# A nanobody against an archaeal SRP19

The target was the signal recognition particle 19 kDa protein of a Thermoproteota archaeon: MKVRDFIIIWPVYLEASLSRKEGRRVPLKIAIEKVKIEEIALAASQLNYKVEIIPDKAYPRCWWIKGCVKLYPKKEKKNDLLKKIAIRIKENRSKSILRHSFR

The starting binder was a 113-residue nanobody: DVQLVESGGGLVQPGGSLRLSCAASESISRFYAMAWYRQGPGEQRELVAVIFSPGRTYYADSVKGRFTISRDNAKNMVYLLMSNLRPEDTAVYYCNRLSGDPWGQGTQVTVSS

Predicted starting complex, target first:
Amino acid sequence: MKVRDFIIIWPVYLEASLSRKEGRRVPLKIAIEKVKIEEIALAASQLNYKVEIIPDKAYPRCWWIKGCVKLYPKKEKKNDLLKKIAIRIKENRSKSILRHSFR
Amino acid sequence: DVQLVESGGGLVQPGGSLRLSCAASESISRFYAMAWYRQGPGEQRELVAVIFSPGRTYYADSVKGRFTISRDNAKNMVYLLMSNLRPEDTAVYYCNRLSGDPWGQGTQVTVSS
């Protein structure tokens, strides 16, 4: 029984360096090299979804990839949402819109 | 749930500056991201700026180079420094954890000669 309507988005779902067997869930041509949870959260927020960032959880088979994003979809299927997020991240990267702050 | 209270808005002439403040009811060091949104008359609410815990920032194209987001964990505050303001920056500005709901009351910024 569903208690709430949310999904967990792991970076491995969108990672271009991983095969589908290793956890990628989008086509390679829209997958993201070395994707970050900040990029996922930003893209989801730009698409007007409620999100929560969980920075310290590790994906079991890719422990070096830390963090995930909890997202509350409205009516979309999970795969469609993942594709929208990946495409938005690619758009954001082409504009170089995430920047490091020196602190 | 955390409460976020926006302040610092007001009436300003084009080219002017304002600093918006966001006070949180809980420690902001616990939140990986803090953000400012705005909603102009008859418009959809839009993301303006984000600051992430590692220090990465995002700015919408329309405000890049003019607005600066910052956080002060010791004072439990998030700021938006707005400079070279334009009439199209007129909006209610909202502080948020990048989560969407819930929204505070916001603070009105009006840029008019």

Residues are numbered sequentially along each chain, not by an antibody scheme. All structures and changes in binding described here came from computation, not experiment.

The site comprised a helical face of the target (I37, E38, A41, L42, S45, Q46), a neighbouring strand (K50 to I53) and the stretch from K95 to S101. At the outset, the binder's CDR1 and CDR2 met the target around E38 and I53, CDR2 also ran alongside target residues 97 to 101, and CDR3 lay between helix and strand.

## 1. D101H

Introduced into the starting design, D101H produced a predicted loss in binding. In the binder's CDR3, D101 had grazed target K50, whereas histidine grazed V51, and binder R56 now sat near the like-charged target K36. Giving up an acid beside a lysine may have been costly. The starting sequence remained the working design.

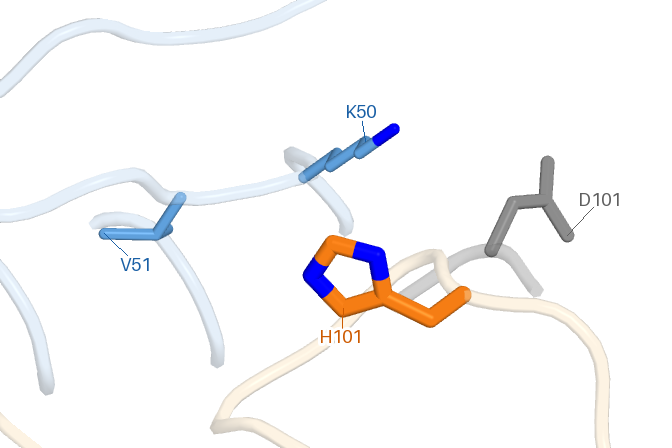
D101H beside target K50 and V51, with the old side chain gray, the new one orange and target residues blue. Only one of the repeated predictions is pictured each time, with dashes for its possible hydrogen bonds; some don't hold up in repeat predictions, and the text doesn't count them.

## 2. F52L/D101E

When F52L/D101E was introduced, predicted binding was weakened. The CDR2 ring of F52 had packed against target E38 and I53, and the mutant could not be placed with confidence. Leucine offers less flat surface and glutamate lengthens the CDR3 acid, so either conservative substitution could have mattered.

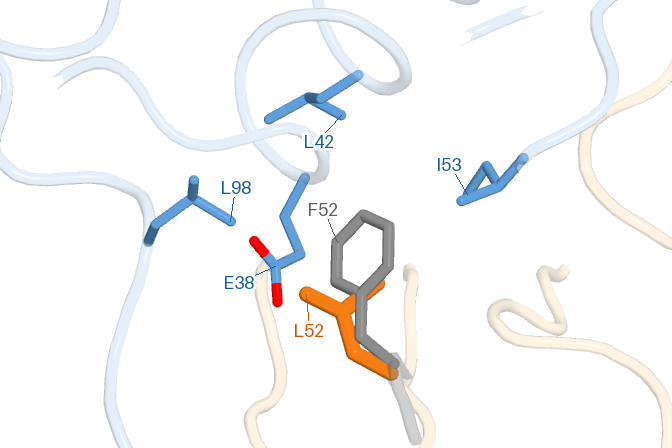
F52L, overlaid on the earlier pose, with target E38, L42, I53 and L98.

## 3. L98I/S99N

Carrying L98I/S99N in CDR3, the binder was predicted to attach far less firmly. Binder L98 had rested on target A41 and S45, while S99 brushed K50 and V51. No reliable pose emerged. Isoleucine's branching near the backbone may suit this spot poorly, but its effect was inseparable from the asparagine's.

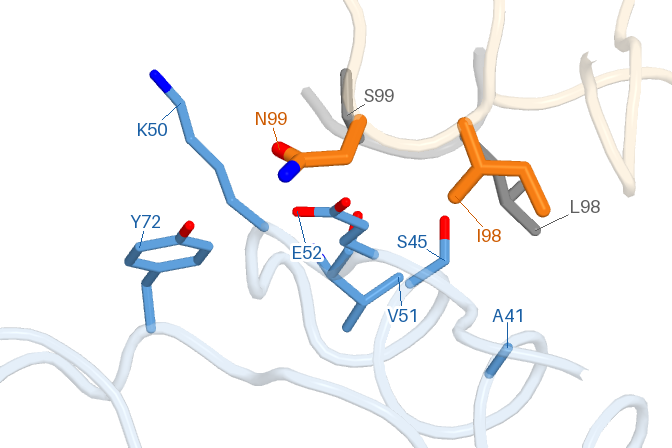
L98I/S99N among target A41, S45, K50 and V51.

## 4. P54Y/S99A

P54Y/S99A brought a large predicted loss and an uncertain pose. Binder P54 had only skimmed target E38, and S99 was similarly peripheral, so lost contacts explain little. Proline restricts the backbone and may have helped shape CDR2, though the alanine could also have contributed.

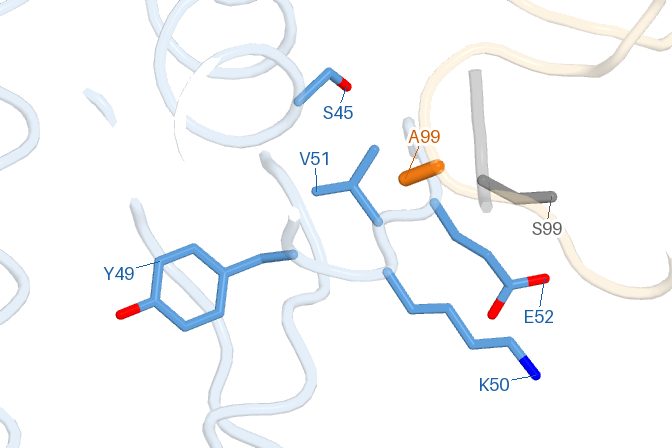
S99A, overlaid on the earlier pose, near target K50, V51 and E52.

## 5. Y32R

When Y32R was introduced into CDR1, predicted binding was greatly weakened. The tyrosine had packed against target I37, E38, I53 and P55 and hydrogen-bonded to E38. Arginine might in principle pair with that glutamate, yet it gave no convincing pose. This largely nonpolar patch probably favors a ring over a flexible, charged chain.

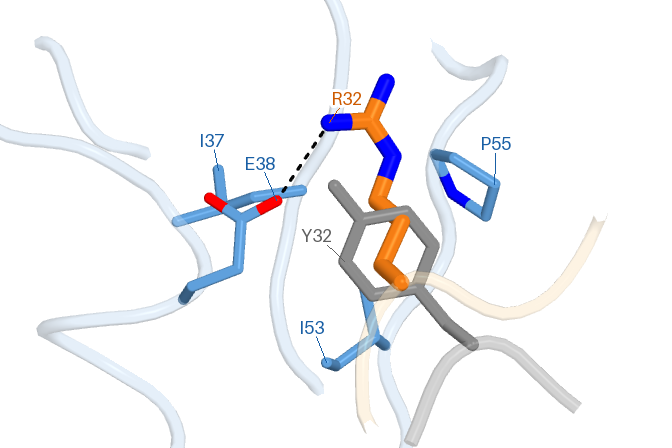
Y32R against target I37, E38, I53 and P55.

## 6. S99Y

Carrying S99Y, the binder was expected to attach less firmly. Tyrosine packed against target K50 and V51, which the serine had hardly reached. The contacts therefore do not account for the loss: more packing did not make a better design.

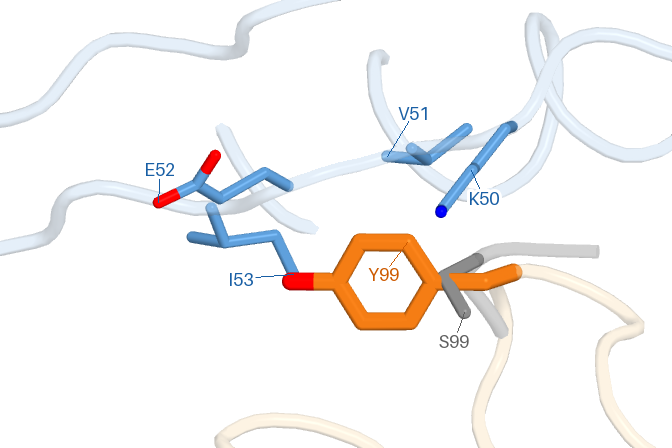
S99Y along the target strand from K50 to I53.

## 7. D101L

Introduced into the working design, D101L produced a predicted loss in binding and left the pose unresolved. As with histidine, the binder gave up its negative charge near target K50. Together these mutants suggested that the aspartate mattered more than its faint contact implied.

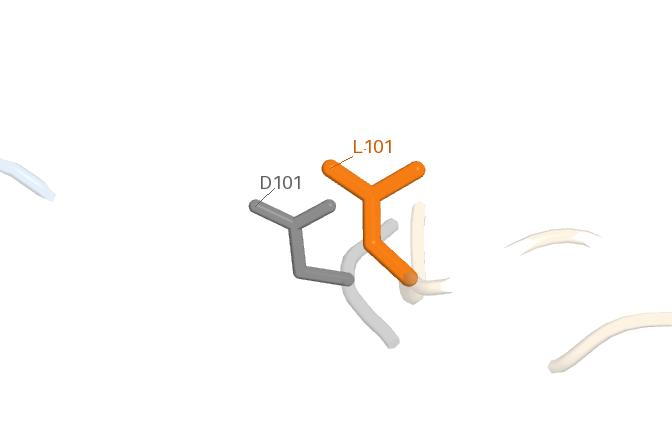
D101L, with no target residue close enough to be drawn.

## 8. F52G/G55A

With F52G/G55A in CDR2, predicted binding was severely weakened, and no dependable pose was found. Glycine at 52 removed the ring that had covered target E38 and I53. Alanine at 55 may have strained the turn where binder G55 made a backbone hydrogen bond with target S101.

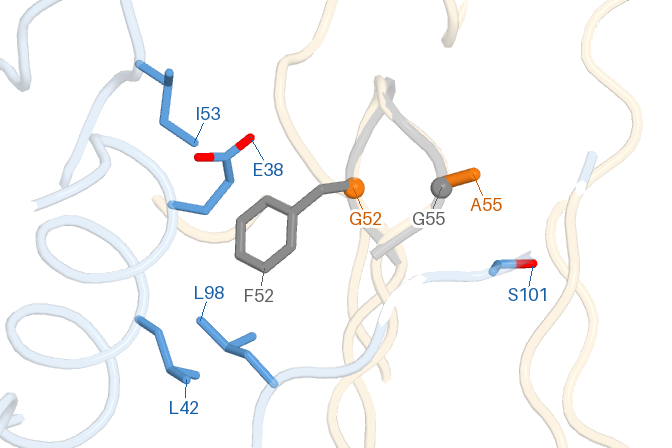
F52G/G55A, overlaid on the earlier pose, with target E38, I53, L98 and S101.

## 9. F52W/S99D

Carrying F52W/S99D, the binder was predicted to hold much less firmly, with no clear placement. Tryptophan kept an aromatic ring but may have been too large for the space by target E38 and I53. The aspartate also put a charge near target V51, so the cause remained ambiguous.

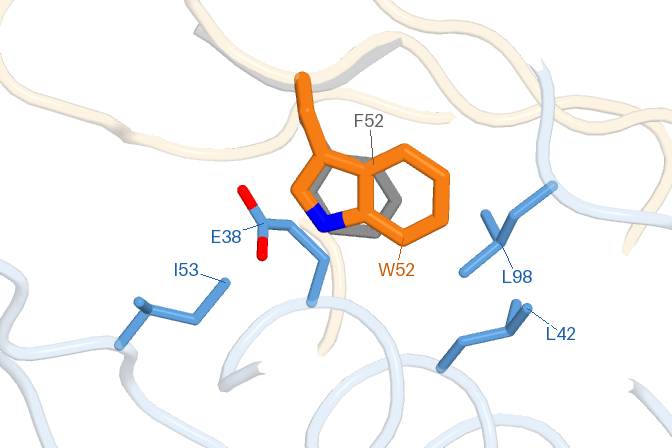
F52W, overlaid on the earlier pose, among target E38, L42, I53 and L98.

## 10. T57L/S99T

Introduced into the working design, T57L/S99T produced a predicted gain in binding. In CDR2, L57 kept the threonine's backbone hydrogen bond with target R99 and added packing on target S101. Binder T99 touched K50 and V51 as lightly as serine had, but its neighbour L98 now packed on target V51 and hydrogen-bonded to it, backbone to backbone.

Either substitution, or both, could have been responsible, perhaps by seating the loops more closely against the target's main chain. Both were carried forward in the new working design.

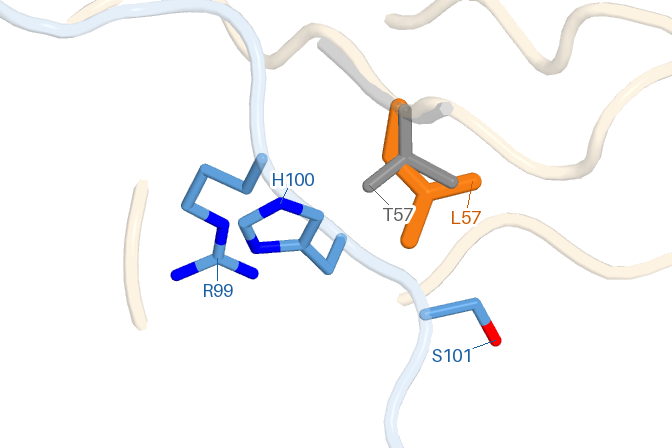
T57L alongside target R99, H100 and S101.

## 11. L98N/T99I

When L98N/T99I was introduced, predicted binding was weakened. Binder I99 packed on target V51, but N98 merely brushed V51, E52 and I53, losing the leucine's packing and backbone hydrogen bond. A salt bridge that the working design made between binder D61 and target K95 also disappeared. The looser fit at 98 was a plausible cause, though it was not isolated.

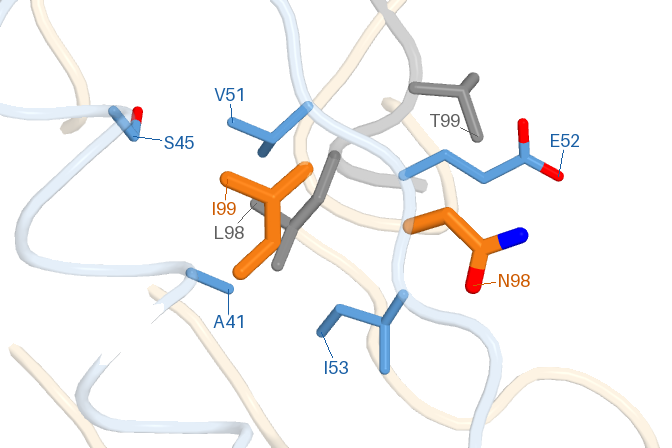
L98N/T99I, with the old binder laid onto the new pose, near target A41, S45, V51 and I53.

## 12. F52R/P54N

Carrying F52R/P54N, the binder was expected to attach far less firmly, and its position became uncertain. Arginine put a charge where the ring had packed on target E38 and I53, while asparagine removed the proline's restraint on CDR2. As with Y32R, offering a cation near E38 brought no evident benefit.

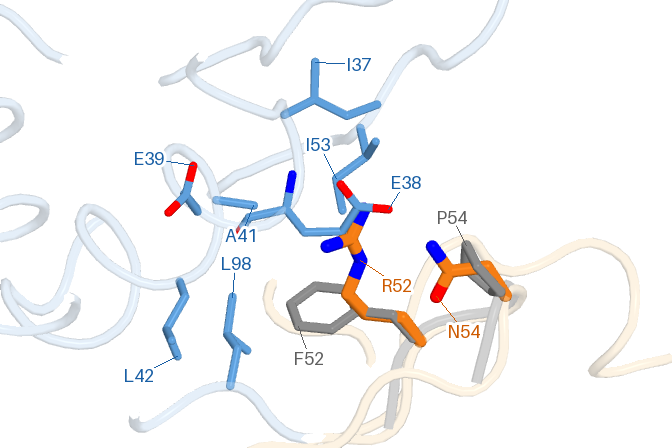
F52R/P54N, overlaid on the earlier pose, around target E38, L42 and I53.

## 13. Y58L

Y58L alone produced a large predicted loss, with no trustworthy pose. This CDR2 tyrosine had packed on target L42 and I97 and hydrogen-bonded to Q46. Leucine is hydrophobic but shorter and has no hydroxyl, suggesting that nonpolar character alone was not enough.

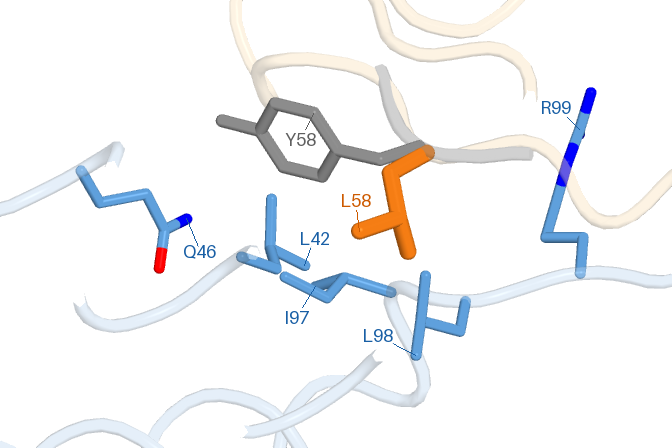
Y58L, overlaid on the earlier pose, facing target L42, Q46 and I97.

## 14. L57D

When L57D was introduced, predicted binding fell sharply. Aspartate kept no steady contact with the target, losing both the packing on S101 and the backbone bond with R99. Threonine and leucine had each supported that bond, so a short, charged side chain apparently disturbed the pairing, even with an arginine nearby.

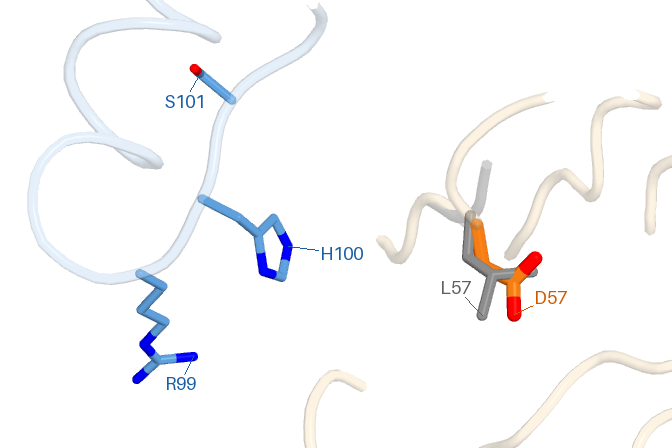
L57D next to target R99, H100 and S101.

## 15. Y58W/L98I

Carrying Y58W/L98I, the binder was predicted to attach much less firmly and lacked a credible pose. The substitutions enlarged the ring facing target L42 and I97 and reshaped the residue paired with target V51. Both mutants containing L98I fared badly, but each carried another change.

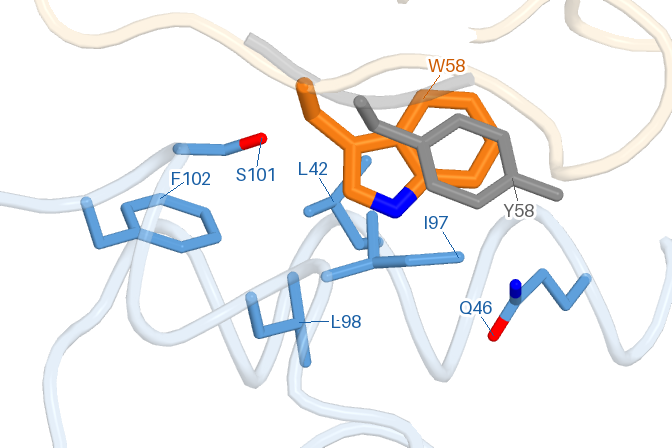
Y58W near target L42, Q46, I97 and L98.

## 16. Y32S/G100K

Introduced into the working design, Y32S/G100K caused a large predicted loss and an ill-defined pose. Serine could not span the tyrosine's patch on target I37, E38, I53 and P55. In CDR3, lysine replaced a glycine that had grazed target K50, possibly adding charge repulsion.

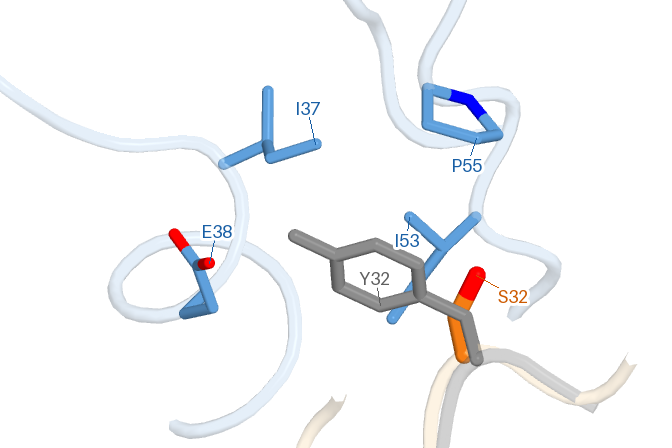
Y32S, overlaid on the earlier pose, with target I37, E38, I53 and P55.

## 17. R56L

When R56L was introduced into CDR2, predicted binding was improved. The arginine had lain near the like-charged target K36, whereas leucine packed on target E38 and H100. Relief of repulsion and added packing probably outweighed the loss of the salt bridge between binder D61 and target K95. R56L joined the working design.

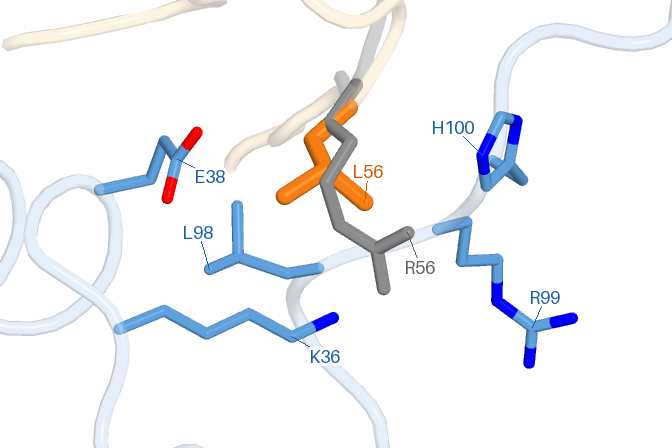
R56L among target K36, E38 and H100.

## 18. G55E/Y58E

Carrying G55E/Y58E, the binder was expected to attach far less firmly, and no pose was well supported. Binder G55 had hydrogen-bonded to target S101 through its backbone, and Y58 had packed on L42 and I97. The glutamates took away the turn's glycine and set a charge against nonpolar residues, either of which could have been disruptive.

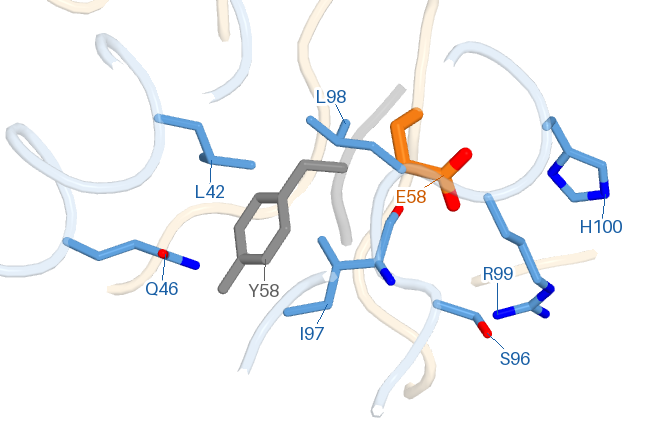
Y58E facing target L42, Q46 and I97.

## What the target wants from a binder

The best design overall carried R56L/T57L/S99T: DVQLVESGGGLVQPGGSLRLSCAASESISRFYAMAWYRQGPGEQRELVAVIFSPGLLYYADSVKGRFTISRDNAKNMVYLLMSNLRPEDTAVYYCNRLTGDPWGQGTQVTVSS

It was predicted to bind far better than the starting nanobody, although its modelled interface was only moderately confident.

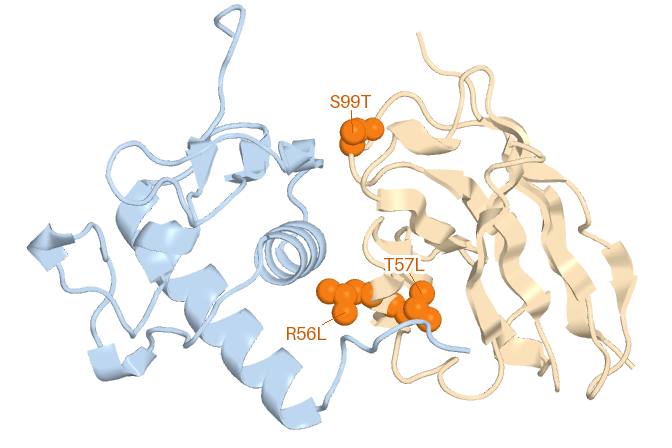
The final complex, with the target pale blue, the binder pale orange and the side chains that differ from the start as orange spheres.

The predictions favored keeping the binder's aromatic core: Y32 on target I37, E38, I53 and P55, F52 on target E38, I53 and L98, and Y58 on target L42 and I97. Single substitutions supported this at 32 and 58, whereas F52 was only ever changed in pairs.

They also favored backbone pairing, from binder G55 to target S101, binder L57 to target R99 and binder L98 to target V51. Leucine suited binder positions 56 and 57, where it packed against the target, and both P54 and L98 seemed best left alone. In CDR3, the preference was for a small residue such as threonine at 99 and an aspartate at 101, which finally formed a salt bridge with target K50.

The predictions argued against replacing the aromatic rings, placing a positive charge at binder 56 near target K36, putting aspartate at binder 57, or adding a bulky ring at binder 99. Even on this highly charged target, they favored well-fitted nonpolar side chains and main-chain hydrogen bonds over newly added charges.